Mutations at the interface of a galectin minibinder

The starting design was a helical minibinder of 70 residues that laid its first two helices across a β-sheet of its target, a galectin from Balaenoptera acutorostrata.

Target sequence: MQLPSLPVRGPGSSNCPSCMNVPYKTSLPDGFEVGTVMLVLGIVPRGADRFYINLLCSDDPGSETVLHFNPRLDESTVVFNTLKCGEWGPEERGLGIPFQRGQKFHLLLVASKRGFKVVIEDSEYHHFLYRLPPERACVVEVGGDVQLELVEIF

Starting binder sequence: RFERFAAYLERVAETTDDVAYFEFLYRIFYLALRYYLDDDDDDDDDDDDLAALIELEDLYEYFRARHRRF

Predicted complex (target, then binder):
């Protein structure tokens, strides 16, 4: 997939000269309601082990997490979970790892009627059925071993 | 609702000469609609979703006509 006309990377001193700060946080005043789409353009660094996208109910340290999306290059899978009442639920793991160290990626997170669909490089990777209402997710956080070129929420 | 994305895509179609960027966003919007509709199609008589798909195809044809010589 050809990415948009984003700034080119400089030589060795910065792999993403216009990359966003990580961890990245933004507010969703109306929540991640059904019909919301998030687009993430990023780069997995060569030394990456794990990164995450969290859909959080608040900005507080003990916030419930509607979706914890956690690619684990070191385990060759992506872990999905929900933090509810201070406890993680059962993990869901997708088939394989649709990210490569040192490579760009694009990812869609689609709030469909029954769950979040995660689409990576034009293919659905996993469908995570809602365990908490998606409209409760009012903060998006992206962090860990990732470089971000774009985060847009529609 | 995909209305915000559709509006963003319309603005890009009217204001940009970057064909590759528009086609990337068009593909992204199409994929989002496809996976959204595919998940919910047991009672998928939602006219808003169908209308959004039709408007997307019309917008693509408008953009292609405007830039056909490139």
């Amino acid at each position: 997939m050809q990415l948009p006309s984003l700034p080119v990377r400089g030589p060795g001193s910065s792999n993403c000269p216009s990359c966003m700060n990580v961890p990245y946080k933004t507010s969703l005043p109306d929540g991640f309601e059904v019909g919301t789409v998030m687009l993430v353009l990023g780069i997995v660094p060569r030394g990456a082990d794990r990164f995450y996208i969290n859909l959080l109910c608040s900005d507080d340290p003990g916030s419930e997490t509607v979706l914890h999306f956690n690619p684990r290059l070191d385990e060759s899978t992506v872990v999905f979970n929900t933090l509810k009442c201070g406890e993680w639920g059962p993990e869901e793991r997708g088939l394989g790892i649709p990210f490569q160290r040192g490579q760009k990626f694009h990812l869609l997170l689609v709030a469909s009627k029954r769950g979040f669909k995660v689409v990576i490089e034009d293919s659905e990777y996993h469908h995570f059925l809602y365990r908490l209402p998606p409209e409760r997710a009012c903060v998006v956080e992206v962090g860990g071993d990732v470089q971000l070129e774009l985060v847009e929420i529609f | 609702r995909f209305e915000r994305f559709a509006a963003y895509l319309e603005r890009v179609a009217e204001t940009t000469d970057d064909v590759a960027y528009f086609e990337f966003l068009y593909r992204i919007f199409y994929l989002a609609l496809r996976y959204y509709l595919d998940d919910d199609d047991d009672d998928d008589d939602d006219d808003d979703d169908l209308a959004a798909l039709i408007e997307l195809e019309d917008l693509y044809e408008y953009f292609r006509a405007r830039h056909r010589r490139f």

From the binder's first helix, R4, F5 and Y8 gathered around target F154. Along the second, F24, I28 and A32 covered target V37, L39, L41, H106 and L108, while Y35 and D39 reached target K117. All structures described here, and all gains, losses and neutral effects, were computed rather than measured. Each trial mutated the best binder so far, called the template.

1. R4V/Y36L replaced an arginine resting on target F154 and a tyrosine against target V34, G35 and S112. Compared with the starting design, it gave tighter predicted binding and became the template. The pose shifted: V4 kept target F154, L36 met target G35 and V110, and binder R1 gained hydrogen bonds to the target backbone. Smaller side chains may have let the helices settle closer.

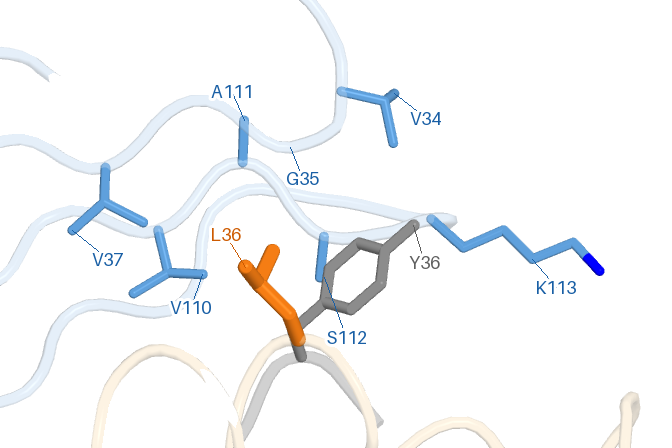
Y36L is shown near target G35, V110 and S112, with the old side chain gray, the new one orange and target residues blue. Only one of the repeated predictions is pictured each time, with dashes for its possible hydrogen bonds; some don't hold up in repeat predictions, and the text doesn't count them.

2. R1K/L36R altered the arginine bonded to the backbone of target G35 and F154, and the leucine on target G35 and V110. The takeaway was a sharp deterioration in predicted binding. The binder could not be placed reliably. A charge beside nonpolar target V110 may have been costly, as may the loss of arginine's hydrogen bonds.

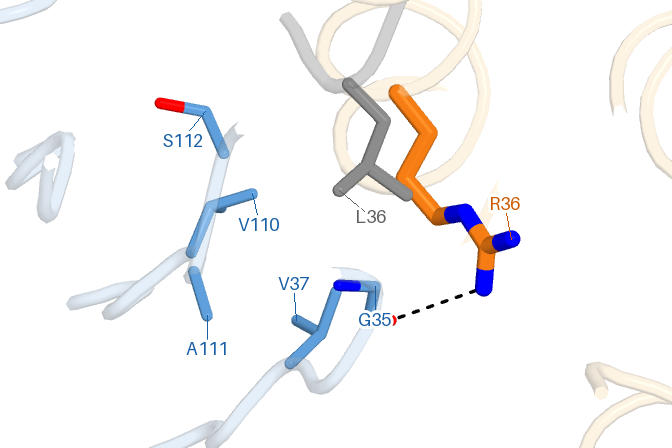
L36R is shown near target G35, V37 and V110.

3. L31R/Y35T changed a leucine beside target D122 and a tyrosine spanning target K117, V119 and E124. The pair strengthened modelled binding and was carried forward. R31 lay against target L108 and V119, and T35 against target V110 and K117. Arginine's long stem probably suited this nonpolar patch with its acidic border, and the compact threonine may have made room for it.

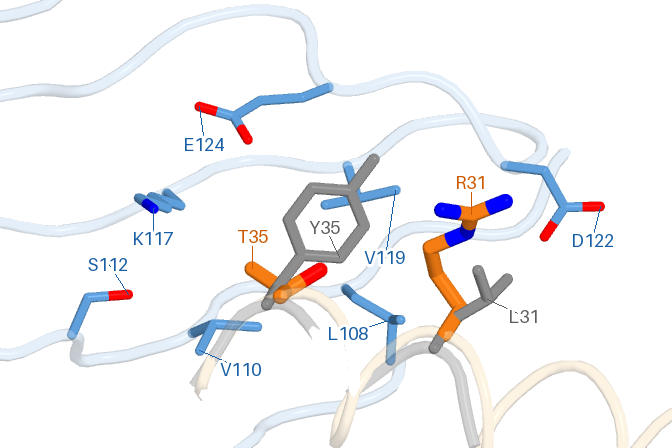
L31R/Y35T is shown with target L108, V110, K117, V119 and D122.

4. F24W/I28V enlarged a ring touching target L41 and H106 and shortened a side chain on target L39, H106 and L108. For this variant, binding was predicted to deteriorate. W24 kept the same partners, but V28 no longer reached target H106. Either excess bulk or lost reach could have been responsible.

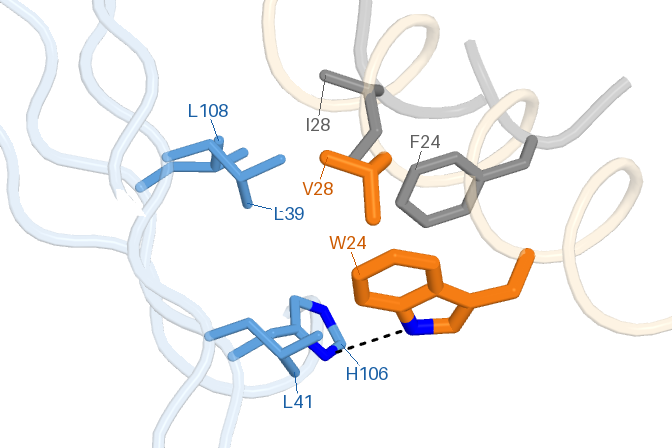
F24W/I28V is shown with target L39, L41, H106 and L108.

5. R1I/L36F replaced the arginine bonded to the backbone of target G35 and the leucine on target V110. The outcome was a loss of predicted binding. I1 touched target V37, and F36 spread over target V34, G35 and V110 through S112. The wider contact may not have offset the missing hydrogen bond, or a ring may have fitted poorly here.

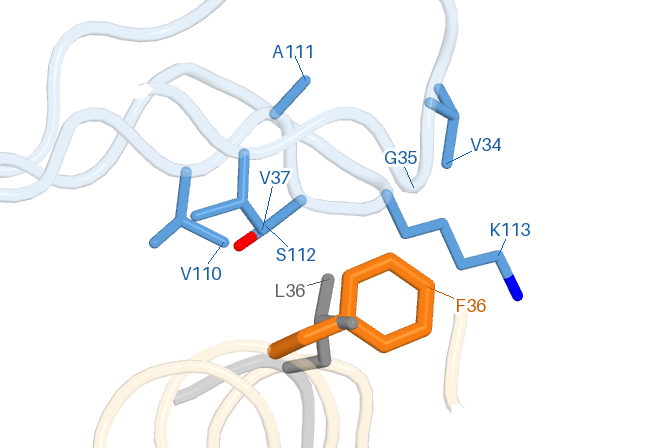
L36F is shown among target V34, G35, V110, A111 and S112.

6. R1K/F5V changed the arginine at target G35 and the phenylalanine lying across target V37 and F154. Relative to the template, it produced far looser predicted binding, and no dependable pose emerged. Valine was perhaps too short to span that patch, although R1K could equally have been at fault.

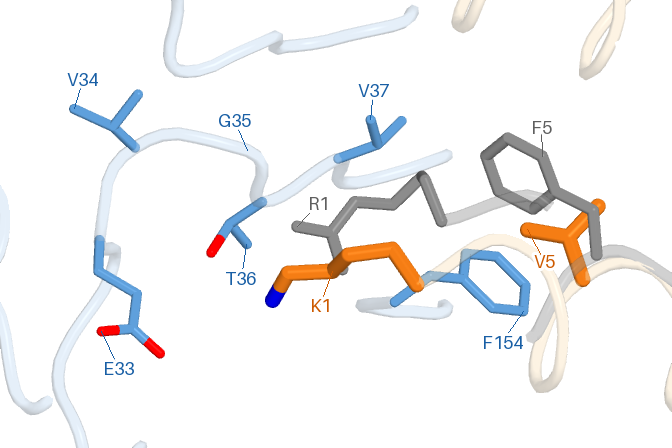
R1K/F5V is shown near target G35, V37 and F154.

7. R1K/I28R paired the same mutation beside target G35 with replacement of the isoleucine on target L39, H106 and L108. Together they greatly weakened computed binding and left the binder's placement uncertain. Burying a charge among leucines was a plausible cause, but R1K recurred from trials 2 and 6, so none of its partner mutations could be blamed alone.

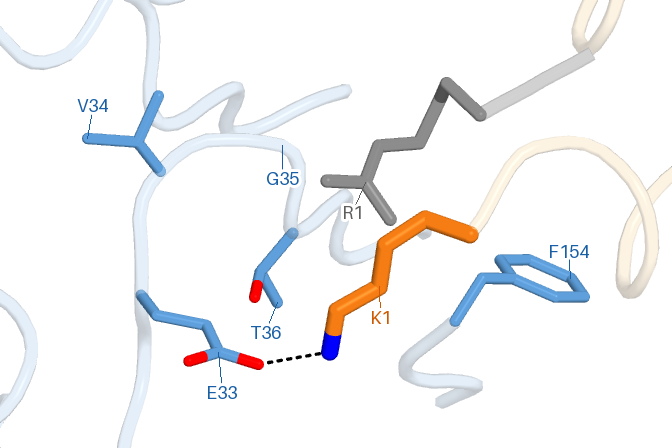
R1K is shown near target E33, G35 and F154.

8. Y8F/I28L removed the hydroxyl from a ring on target E152 and F154 and moved the branch of the side chain on target L39, H106 and L108. This variant was expected to bind less well. Both residues kept their partners, while binder Y21 reached target L6 and binder R31 formed a salt bridge with target D122. The contacts did not explain the decline.

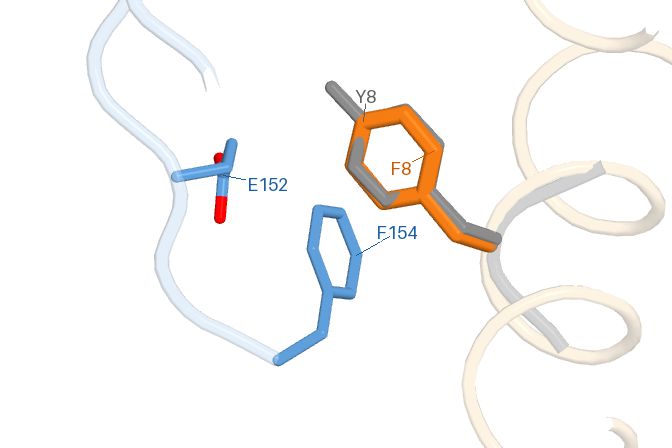
Y8F is shown with target E152 and F154, the old binder overlaid on the new pose.

9. Y8H/T35F replaced the tyrosine on target E152 and F154 and the threonine on target V110 and K117. The result was a large loss of modelled binding. H8 retained only target F154. F35 occupied much the same site as the original tyrosine, and binder R31 left target L108 and V119, suggesting that the ring crowded it out.

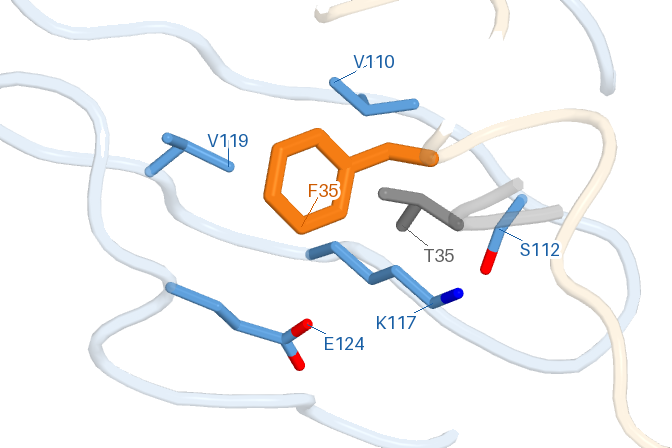
T35F is shown among target V110, K117, V119 and E124.

10. R1L/Y8F altered the arginine bonded to target G35 and the tyrosine against target E152 and F154. Compared with the template, predicted binding was looser. F8 kept both partners, whereas L1 rested on target F154 without the hydrogen bond. As in trial 5, losing that bond was a possible cause.

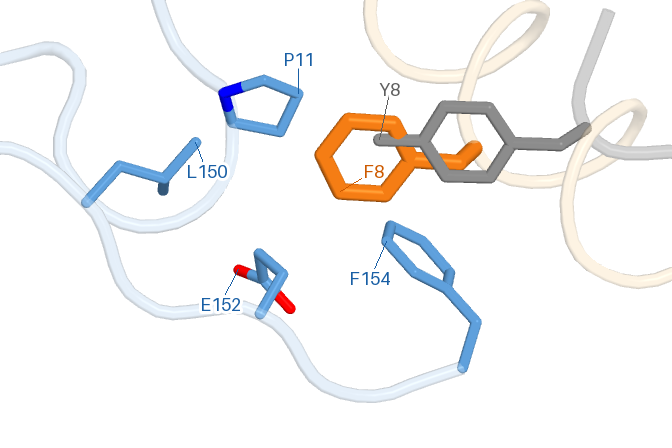
Y8F is shown near target L150, E152 and F154.

11. F24L/I28L changed the phenylalanine on target L41 and H106 and the isoleucine on target L39, H106 and L108. Here predicted binding improved, and the variant became the template. L24 touched only target H106, and L28 kept the isoleucine's partners. Elsewhere, binder Y8 gained a hydrogen bond to target E152, R31 a salt bridge to target D122, and A32 contact with target L108. The paired leucines may have seated the helix better.

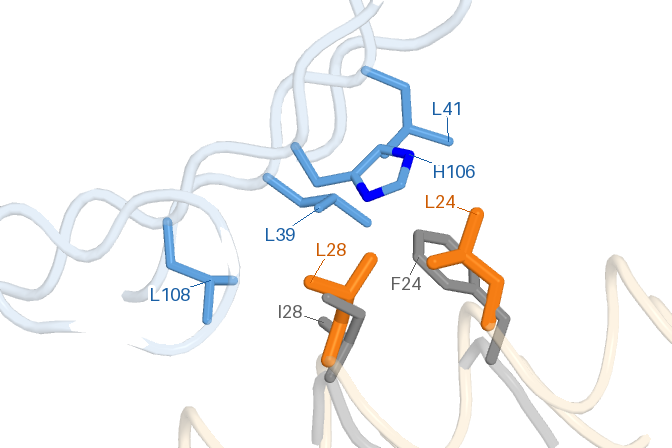
F24L/I28L is shown with target L39, L41, H106 and L108.

12. F5Q/D38Y replaced the phenylalanine on target V37 and F154 and an aspartate that only grazed target K117. The pair severely weakened predicted binding. Q5 lost target V37, Y38 found no lasting partner, and binder Y8 lost its hydrogen bond. A polar amide probably made a poor substitute for the ring on this hydrophobic patch.

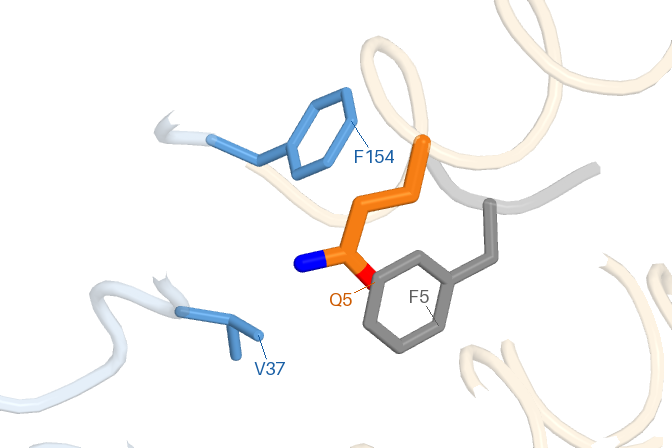
F5Q is shown with target V37 and F154.

13. T15A/D41E changed a first-helix residue and a loop residue, neither in stable contact with the target. For this variant, computed binding stayed about the same, and the template was retained. A15 remained out of contact, while E41 formed a salt bridge with target R114 that was perhaps too exposed to contribute much.

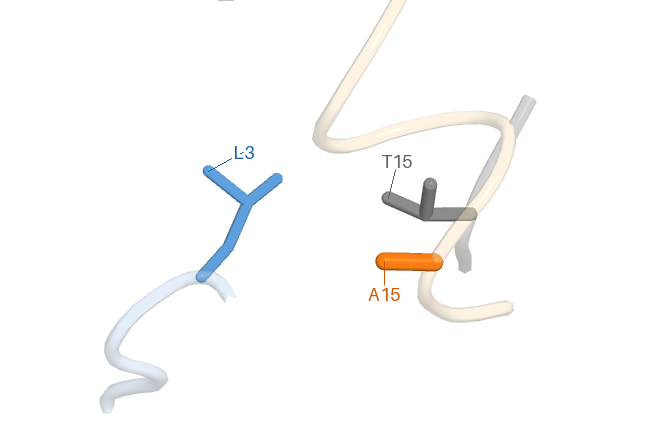
T15A is shown with target L3.

14. F5Y/L24F added a hydroxyl to the ring on target V37 and F154 and restored phenylalanine in place of the leucine on target H106. The outcome was a loss of expected binding. F24 regained target L41, but Y5 lost target V37, binder A32 left target L108, and binder Y8 lost its hydrogen bond. Added bulk may have partly undone the seating reached in trial 11.

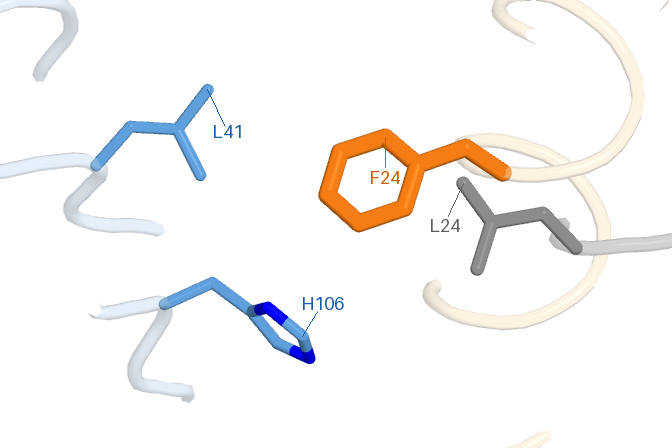
L24F is shown with target L41 and H106.

15. Y8F/D49G altered the tyrosine that lay on target F154 and hydrogen-bonded to target E152, along with a third-helix aspartate lacking any steady target partner. Against the template, it produced tighter predicted binding and was adopted. F8 gave up the bond but added target L150 to its contacts, while G49 stayed off the target. Given trials 8 and 10, any benefit of F8 probably depended on its surroundings, including the new leucines, and D49G may have acted indirectly.

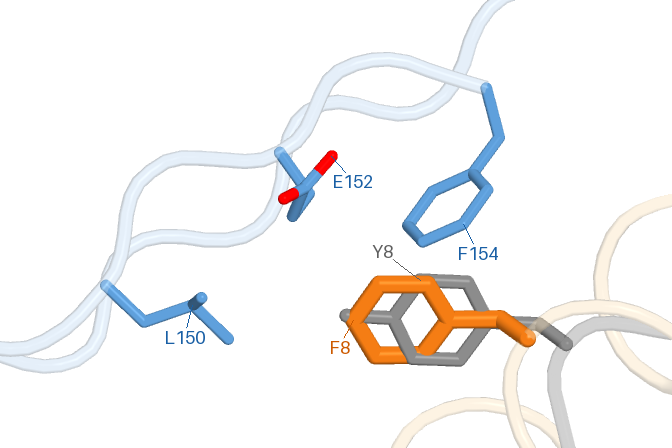
Y8F is shown with target L150, E152 and F154.

16. F8M/T35F replaced the ring on target L150, E152 and F154 and the threonine on target V110 and K117. The takeaway was a steep fall in modelled binding. M8 held only target F154, F35 lay on target V119 and E124, and binder R31 and A32 lost target V119 and L108, respectively. As in trial 9, reduced coverage at position 8 and crowding at position 35 were both plausible causes.

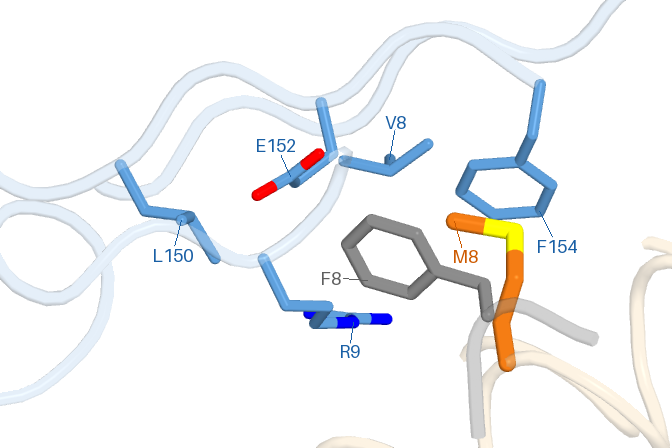
F8M is shown near target L150, E152 and F154.

The best design came from trial 15 and carried R4V/Y8F/F24L/I28L/L31R/Y35T/Y36L/D49G. It was predicted to bind far better than the starting design, with a confidently modelled interface.

Final binder sequence: RFEVFAAFLERVAETTDDVAYFELLYRLFYRALRTLLDDDDDDDDDDDGLAALIELEDLYEYFRARHRRF

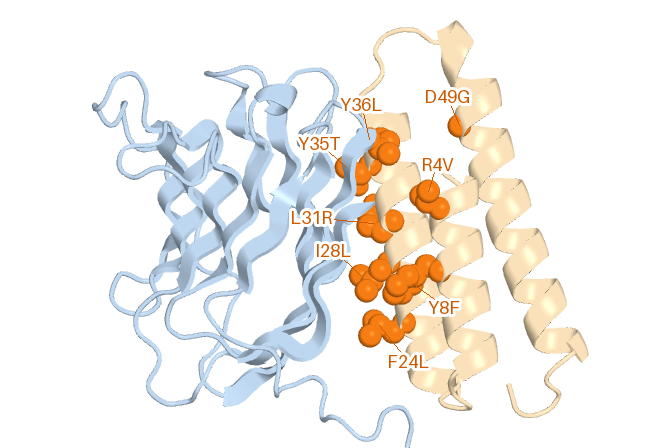
The final complex is shown with the target pale blue, the binder pale orange and side chains that differ from the start as orange spheres.

Because mutations came in pairs, preferences at single positions remained inferences. Overall, the predictions favored a hydrophobic binder face with polar contacts at its edges. On the first helix, this meant V4, F5 and F8 around target F154, preceded by R1 bonding to the target backbone. On the second, it meant aliphatic L24, L28, A32 and L36 across target V37, L39, H106, L108 and V110. A compact T35 accompanied R31, which lay on target L108 and V119 and paired with target D122, while binder D39 and D41 met the target's S112 to R114 loop. The predictions disfavored variants that replaced binder R1 or F5, put histidine or methionine at position 8, shortened position 28, placed arginine at 28 or 36, or set aromatic rings at 24, 35 or 36.